# Editing a nanobody against a MazG domain

The starting design is a 119-residue nanobody aimed at a bacterial protein containing a putative catalytic core domain of the NTP pyrophosphohydrolase MazG. All structures and binding outcomes here are computed from modelled interfaces, and none is measured.

Target: MKKFDSNYKLLEDMYRDGYFPNFLVDKVKNLVQEVITLLETGERDLENIQRKFDEMTLAINDLEEEFEENDSELETAARESIGETVAYILEWFDIDIDVETAISEREW

Starting nanobody: QVQLQESGGGLVQSGGSLRLSCAASRNILIFKEIGWYRQAPGNQRELVASITRRGSTNYVDSVKGRFTISRDIAENTVYLQMNSLNPEDTAVYYCKGISTFARPPETYWGKGTQVTVSS

Folding the sequences together gives this model.
Amino acid sequence: MKKFDSNYKLLEDMYRDGYFPNFLVDKVKNLVQEVITLLETGERDLENIQRKFDEMTLAINDLEEEFEENDSELETAARESIGETVAYILEWFDIDIDVETAISEREW
Amino acid sequence: QVQLQESGGGLVQSGGSLRLSCAASRNILIFKEIGWYRQAPGNQRELVASITRRGSTNYVDSVKGRFTISRDIAENTVYLQMNSLNPEDTAVYYCKGISTFARPPETYWGKGTQVTVSS
């Protein structure tokens, strides 16, 4: 079983930007972590992995209202940070899914 | 506010080599595609080489076998190794990145670096 890169800072650009409340970025990070945890168990069935990414992405969609209520938004910088993070996870675990496909259920 | 900065250009004799670098201000994995274009005086800007997020490369026929595009994700940098240069390779070389995470999709260009190949 391969462990994720312990030195990689998930969603670093969102945490560095004061536009995004940290407690909300924490919620996004926890959702991303659930996918990482699945991949660390050795899961490599692409349909199961895609389903897990869909669950993550749909849950992130549900956070959009909370960002708006806190004078924030899942906009270009957030999209890029989440996309970069997912792309890194896919590359680290050698998963043959493009990041655009992995998060294709996003409404952001 | 993605910025792309080229470096490594210069004057070189025919048959020589240069290595161009394109440093990005953000992780290069945000680009669906990133690569190199060039423009000689009096000509249109043309693709030289590109690399997709998943690592697939594309080259214009005139540089195949002589130029190699590569990247260092940890350093946010894309490289163009240019070997067996000839005077027809003289141009300003530009780095271009395409991000589909912007709405609408955005194209980012560097300011360019001059490559001059003397005979």

Numbering runs sequentially along each chain, without an antibody scheme.

The binder sits on a largely helical, acidic surface. In CDR1, Arg26 forms salt bridges with target Asp13 and Glu80, while Asn27, Leu29 and Ile30 rest against target Glu84 and Ala87. In CDR2, Arg53 and Arg54 pair with target Asp96, Asp98 and Glu100. In CDR3, Phe101 lies over target Gly83, and Arg103 reaches target Trp108.

Each trial edits the baseline, meaning the best design so far.

## Trial 1: Arg54 to Tyr, Phe101 to Asp, Arg103 to Phe

Q: Is predicted binding lost with these three edits?

A: Yes, it declines, and no reliable pose emerges. Binder Arg54 loses the charge that pairs with target Asp96. Asp101 replaces a ring that covers target Arg79, Glu80, Gly83 and Val99, plausibly bringing repulsion from Glu80. Phe103 removes a positive charge near target Arg79, so the edits may pull in different directions. The starting design remains the baseline.

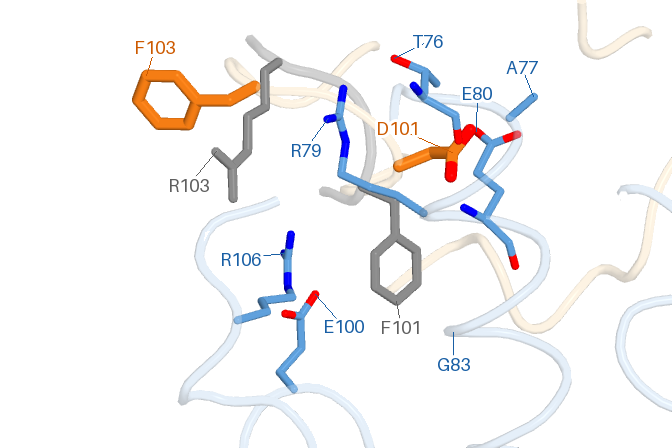
Phe101 to Asp and Arg103 to Phe overlaid on the baseline pose near target Arg79 and Glu80, with old side chains gray, new ones orange and target residues blue. In every panel, a dashed line is a polar contact in that particular model; only those that persist from model to model count as bonds in the text.

## Trial 2: Ser99 to Asn

Q: With Ser99 to Asn, is the binder predicted to become less sticky?

A: No, it becomes much stickier in the model. Ser99, in CDR3, only grazes target Glu80, whereas the longer Asn hydrogen-bonds to it. An amide is a good donor for a carboxylate, and that extra reach probably explains the gain. Binder Phe101 also picks up contact with target Glu100. Asn99 joins the baseline.

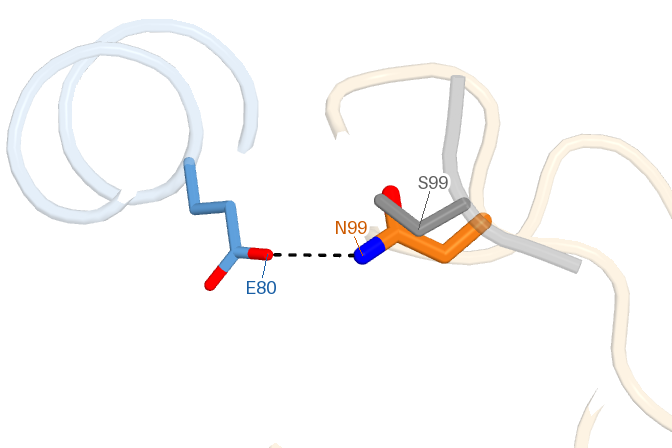
Ser99 to Asn beside target Glu80.

## Trial 3: Arg53 to Gln, Arg54 to Ala, Phe101 to Lys

Q: Would these edits make the binder better?

A: Probably not; the prediction looks far worse, with no dependable pose. The two binder arginines pair with target Asp98 and Asp96, and neither replacement is charged. Lys101 also swaps a flat ring for a flexible, charged chain. Any of these could matter, and none is kept.

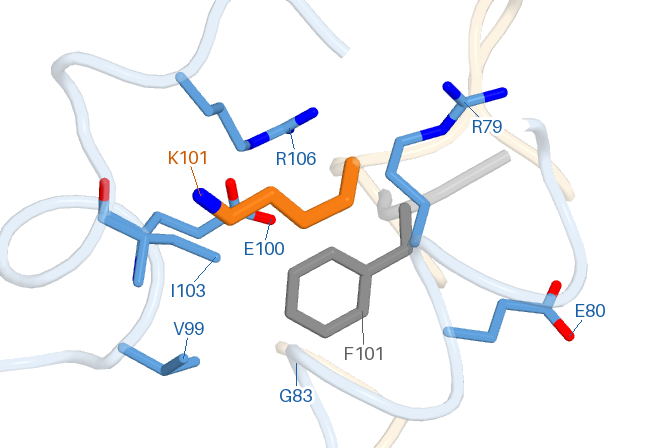
Phe101 to Lys overlaid on the baseline pose near target Arg79, Glu80 and Val99.

## Trial 4: Arg54 to Trp, Asn99 to His, Thr100 to Lys

Q: Does this trio hurt or help predicted binding?

A: It hurts badly, leaving the pose uncertain. Three polar links are disturbed together: binder Arg54 to target Asp96, Asn99 to target Glu80, and Thr100 to target Glu100. Every replacement is larger, so poor fit may outweigh the attraction Lys could offer an acidic surface. The baseline stands.

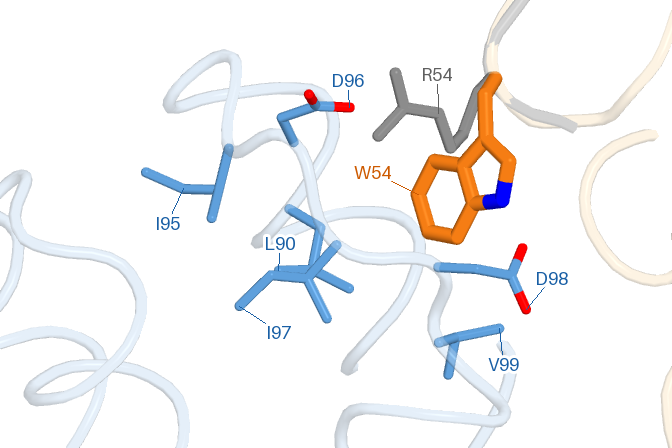
Arg54 to Trp overlaid on the baseline pose near target Leu90, Asp96 and Asp98.

## Trial 5: Arg26 to Ile, Leu29 to Thr

Q: Can this variant out-bind the baseline in the model?

A: No, it falls far short and finds no convincing placement. Binder Arg26 bridges to target Asp13, Glu80 and Glu84, which uncharged Ile cannot do. Thr is shorter and more polar than Leu29, which leans on target Ala87 and Glu91. Both edits plausibly loosen CDR1, and both are dropped.

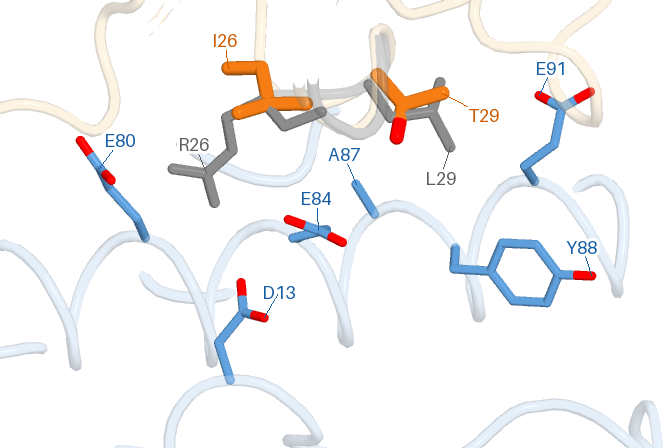
Arg26 to Ile and Leu29 to Thr overlaid on the baseline pose near target Asp13, Glu80 and Ala87.

## Trial 6: Arg53 to Tyr

Q: Would the Arg53 to Tyr variant bind more weakly than the baseline, or more strongly?

A: Much more weakly, the model predicts, and its pose is unresolved. Binder Arg53 pairs with target Asp98 and rests on Val99. This lone edit removes the charge and adds a rigid ring, and either could be responsible. Arg53 stays.

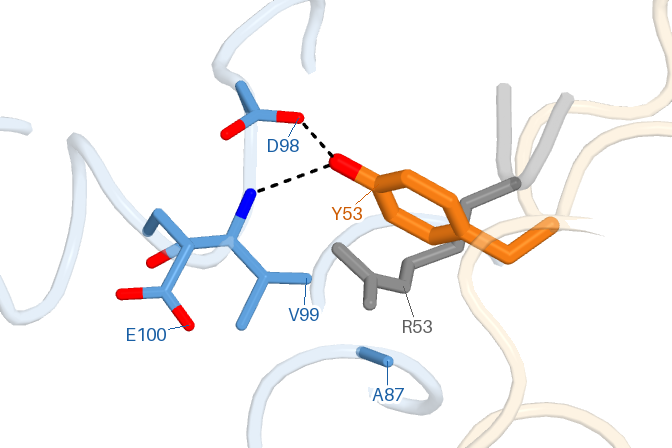
Arg53 to Tyr near target Asp98, Val99 and Glu100.

## Trial 7: Leu29 to Val, Phe101 to Pro, Arg103 to Tyr

Q: Is predicted binding lost with this combination?

A: Yes, it declines steeply, without a trustworthy pose. Val shortens the binder's reach toward target Ala87. Pro removes the ring at 101 and constrains a backbone that hydrogen-bonds to target Arg79. Tyr replaces an arginine bonded to the backbone of target Trp108. The effects cannot be separated, and the baseline holds.

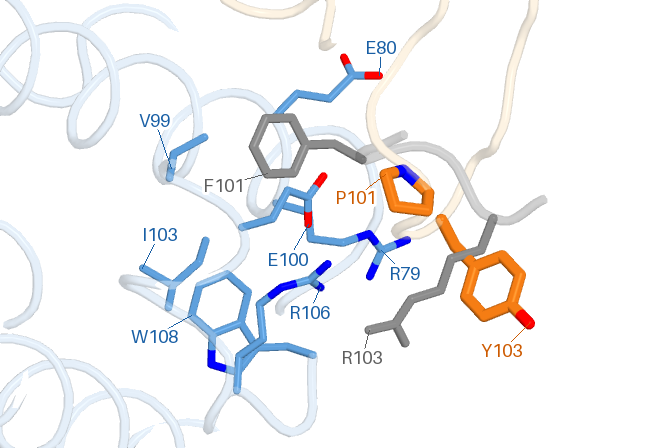
Phe101 to Pro and Arg103 to Tyr overlaid on the baseline pose near target Arg79, Arg106 and Trp108.

## Trial 8: Leu29 to Arg

Q: With Leu29 to Arg, does the modelled binder become less sticky?

A: No, it is predicted to be about equally sticky. Arg keeps the contacts with target Ala87 and Glu91, adds Tyr88, and forms a salt bridge with Glu91. Meanwhile, binder framework residue Ile73 loses its contact with Glu91, so the changes may cancel. A new salt bridge need not bring a gain. Leu29 stays.

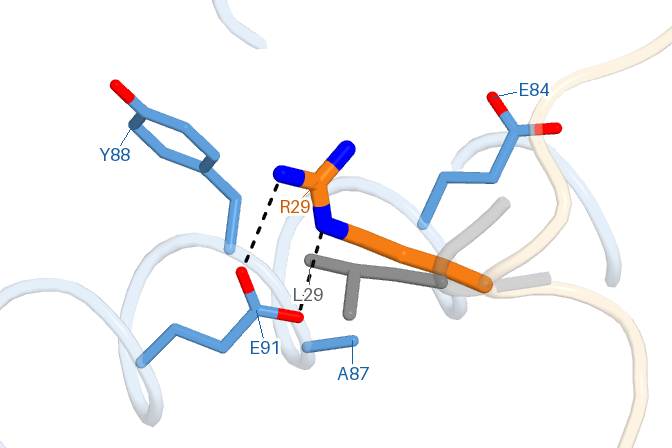
Leu29 to Arg near target Ala87, Tyr88 and Glu91.

## Trial 9: Phe101 to Trp, Arg103 to Ser

Q: Would this pair improve the binder?

A: Probably not; it looks far worse in the prediction, with no settled pose. Trp is aromatic but may be too large for the space binder Phe101 fills over target Gly83. Ser is probably too short to lie along target Arg79 as Arg103 does. Neither is adopted.

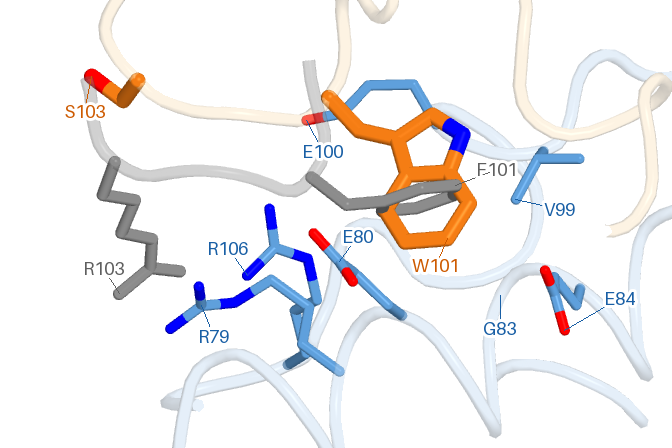
Phe101 to Trp and Arg103 to Ser near target Arg79, Gly83 and Arg106.

## Trial 10: Asn27 to Ser, Arg53 to Asn, Arg103 to Tyr

Q: Do these edits hurt or help predicted binding?

A: They help. Binder Ser27 adds a hydrogen bond to its contact with target Glu84. Asn53 stays against target Val99 but gives up the Asp98 salt bridge. Tyr103 still lies along target Arg79 and now hydrogen-bonds to Arg106 instead of Trp108, probably relieving repulsion among three arginines. Binder Arg54 also leaves target Asp96 and contacts Leu90.

No edit can take sole credit, but position 53 evidently can do without a charge here, hinting that shape counted against Tyr53. All three enter the baseline.

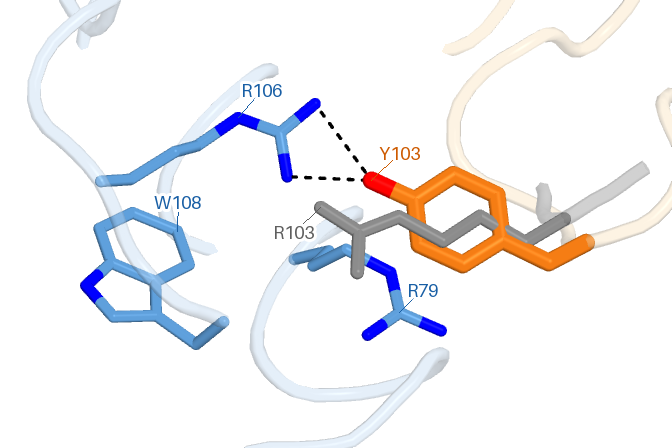
Arg103 to Tyr near target Arg79, Arg106 and Trp108.

## Trial 11: Phe101 to Val, Ala102 to Thr, Tyr103 to Gly

Q: Can this variant out-bind the baseline in the model?

A: No, it falls well short, and its placement is unclear. Both binder rings that press on target Arg79 are removed, along with the group that hydrogen-bonds to Arg106. That loss seems likelier to matter than the edit at Ala102, which only brushes target Thr76. Nothing carries forward.

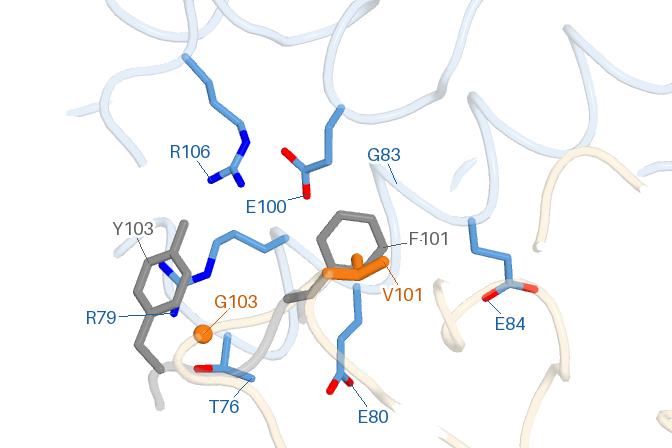
Phe101 to Val and Tyr103 to Gly overlaid on the baseline pose near target Arg79, Gly83 and Arg106.

## Trial 12: Asn53 to Leu, Arg54 to Val

Q: Would this variant bind more weakly or more strongly?

A: Much more weakly, by prediction, with no reliable pose. Binder Arg54 now bridges to target Glu91 and Asp94 and hydrogen-bonds to the Ile95 backbone; Val can do none of this. Leu53 might seem suited to target Val99, but any benefit is hidden. The baseline is unchanged.

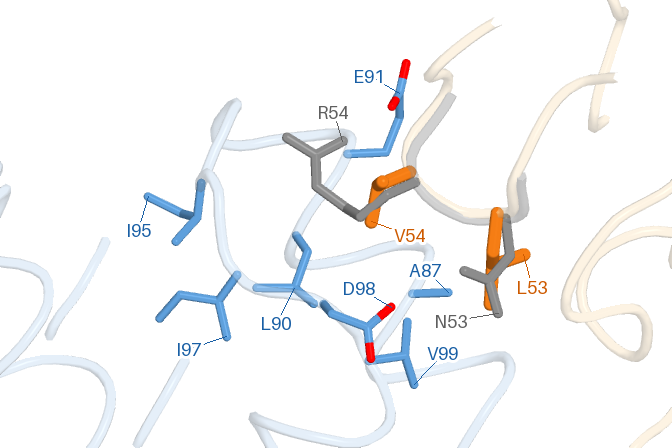
Asn53 to Leu and Arg54 to Val overlaid on the baseline pose near target Glu91, Ile95 and Val99.

## Trial 13: Ser27 to Ile, Asn53 to Leu

Q: Is predicted binding lost with these two edits?

A: Yes, it drops sharply, and the pose becomes doubtful. Ile lacks the hydroxyl that binder Ser27 can offer target Glu84, and Leu puts a nonpolar group at 53, beside target Val99 but within an acidic stretch. Either could be costly, so both polar residues stay.

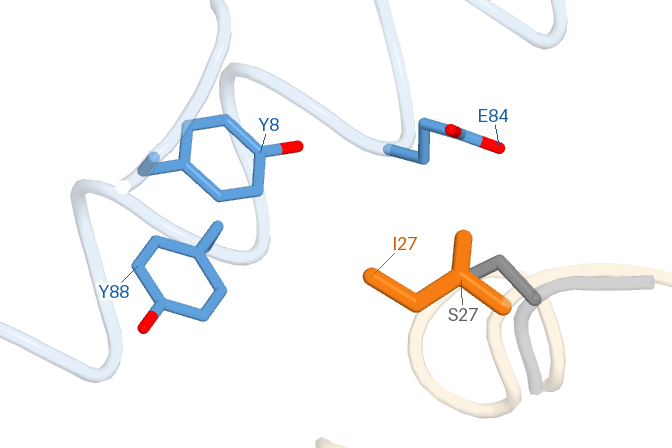
Ser27 to Ile near target Tyr8, Glu84 and Tyr88.

## Trial 14: Phe31 to Leu, Ser56 to Ile

Q: With this pair, is the binder predicted to become less sticky?

A: No, the model makes it stickier. Neither position, in CDR1 and CDR2 respectively, touches the target consistently before or after. Binder Ile30 gains contact with target Glu80, and Arg54 loses its bridge to target Asp94. The contacts do not explain the gain, though the loops may settle differently. Both edits join the baseline.

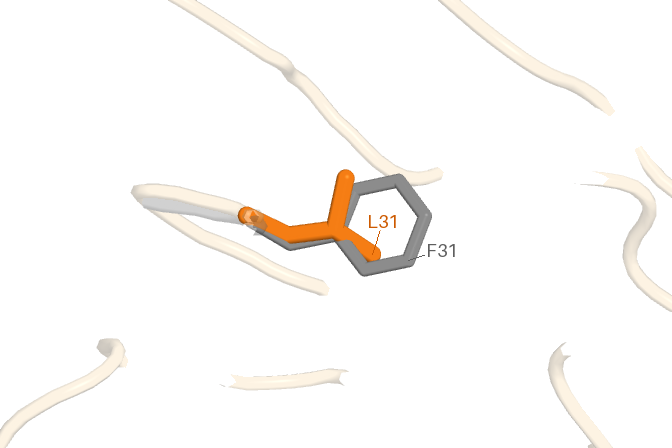
Phe31 to Leu, with no target residue close enough to draw.

## Trial 15: Leu29 to Met, Ile30 to Tyr

Q: Would these edits make the binder better?

A: Probably not; the prediction looks worse. Met29 keeps target Glu84 and Ala87 but loses Tyr88. Tyr30 touches target Glu84 as well as Glu80, and binder Phe101 gains target Ile103 and Arg106. Added contact evidently does not guarantee a better fit, and losing Tyr88 may matter more. The baseline stands.

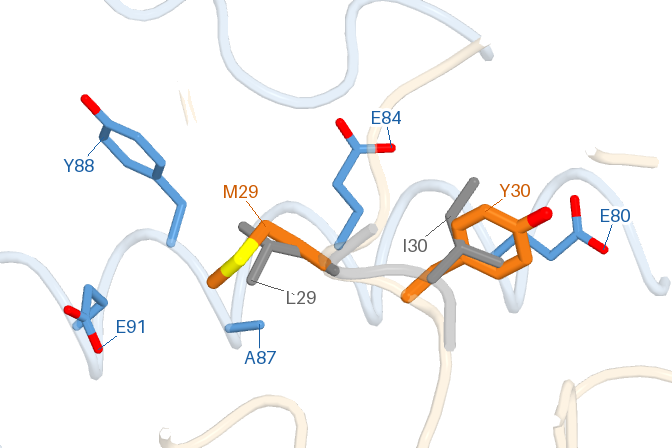
Leu29 to Met and Ile30 to Tyr near target Glu80, Glu84 and Tyr88.

## Trial 16: Thr107 to Ser

Q: Does Thr107 to Ser hurt or help predicted binding?

A: Neither. This CDR3 position has no lasting target contact with either side chain, so removing a methyl group understandably changes little. Thr107 stays.

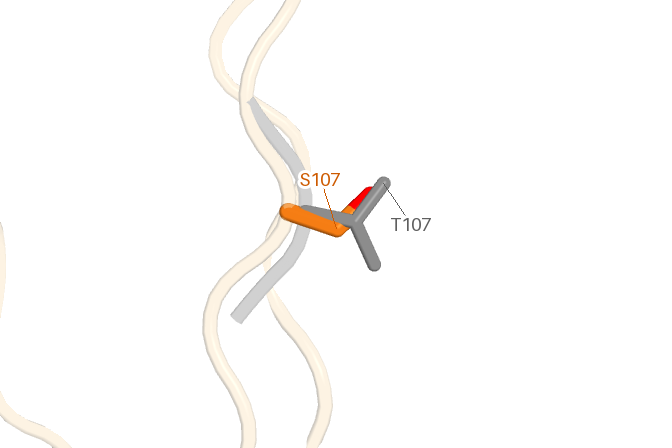
Thr107 to Ser, with no target residue near enough to show.

## Trial 17: Arg26 to Phe, Arg54 to Tyr, Ala102 to Leu

Q: Can this variant out-bind the baseline in the model?

A: No, it falls far short, with no credible pose. Rings replace the binder arginines that bridge to target Glu80 and Glu91, and Leu adds bulk near target Thr76. Losing two positive charges against an acidic face is the likeliest cause. The edits are discarded.

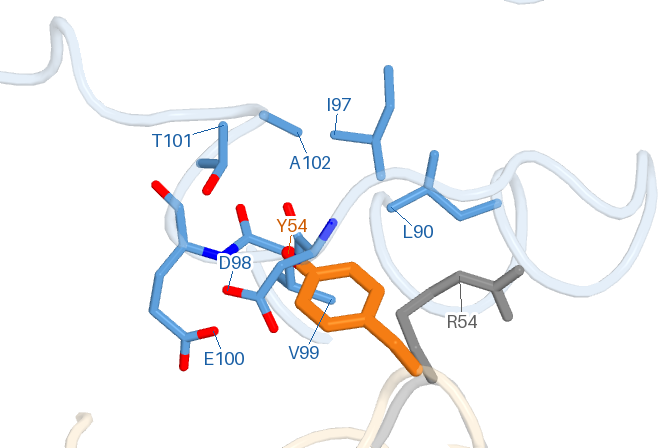
Arg54 to Tyr overlaid on the baseline pose near target Leu90, Ile97 and Asp98.

## Trial 18: Arg26 to Asn, Arg54 to Asp, Phe101 to Glu

Q: Would this variant bind more weakly or more strongly?

A: Far more weakly, the prediction says, and no firm pose appears. Binder position 26 loses its charge, while 54 and 101 turn acidic beside target Glu91 and Glu80. Repulsion probably compounds the lost salt bridges and ring contact. The baseline holds.

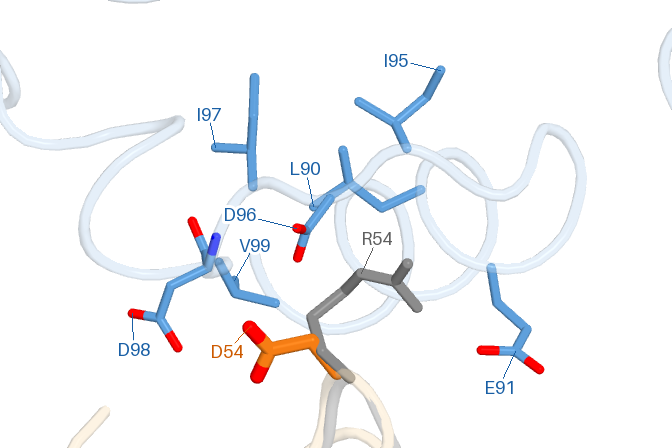
Arg54 to Asp overlaid on the baseline pose near target Glu91, Asp96 and Asp98.

## Trial 19: Thr52 to Ser, Thr107 to Ser

Q: Is predicted binding lost with these two edits?

A: Yes, it declines. Neither binder position holds a target contact, and Ile30 even gains one with target Glu84, so the contacts offer no explanation. Since Ser107 alone is neutral, suspicion falls on Ser52 or the combination; Thr52 may support the shape of CDR2. Neither edit is kept.

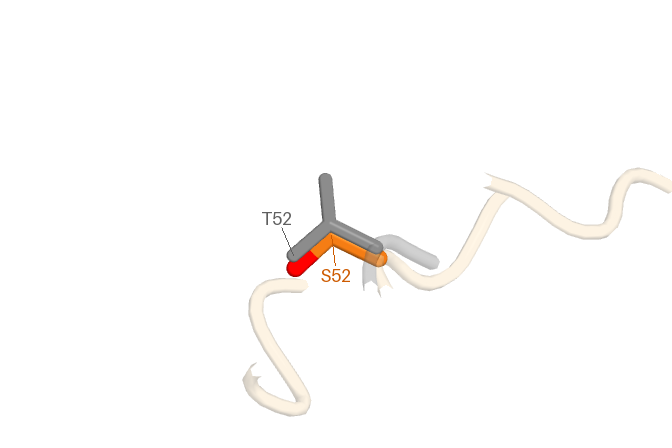
Thr52 to Ser, with no target residue close enough to draw.

## The final design

The best design is the trial 14 variant, carrying Ser27, Leu31, Asn53, Ile56, Asn99 and Tyr103. It is predicted to bind far better than the start, with a confidently modelled interface.

Final nanobody: QVQLQESGGGLVQSGGSLRLSCAASRSILILKEIGWYRQAPGNQRELVASITNRGITNYVDSVKGRFTISRDIAENTVYLQMNSLNPEDTAVYYCKGINTFAYPPETYWGKGTQVTVSS

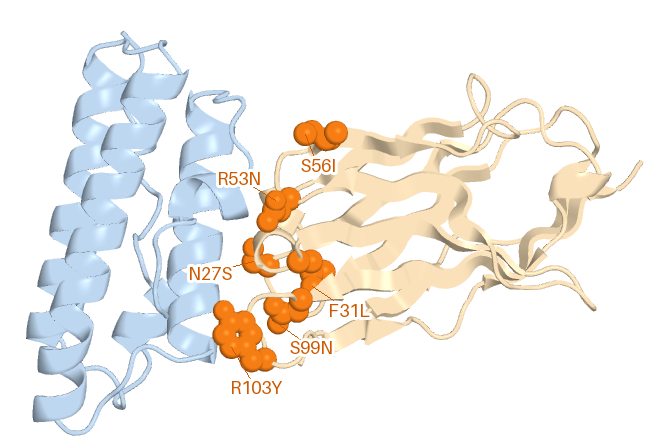
The whole final complex, with the target pale blue, the binder pale orange and side chains that differ from the start as orange spheres.

## What this target wants

The predictions favor well-placed positive charges and hydrogen-bond donors facing the target's acids. Binder Arg26 and Asn99 meet target Glu80, with Asn99 the only gain traced to a single edit. Ser27 meets target Glu84, while Arg54 and framework Arg71 meet target Glu91.

For packing, they favor binder Leu29 against target Ala87 and Tyr88, Ile30 against Glu80, compact Asn53 against Val99, and Phe101 over Gly83. Beside target Arg79 and Arg106, the best design uses a neutral ring that can hydrogen-bond, Tyr103.

They disfavor Tyr at 53, acids facing acids, and replacing Arg26, Arg54 or Phe101, although those three are only ever changed alongside other edits. Residues off the interface also deserve care: the predictions favor Leu31 and Ile56 together, and keeping Thr52.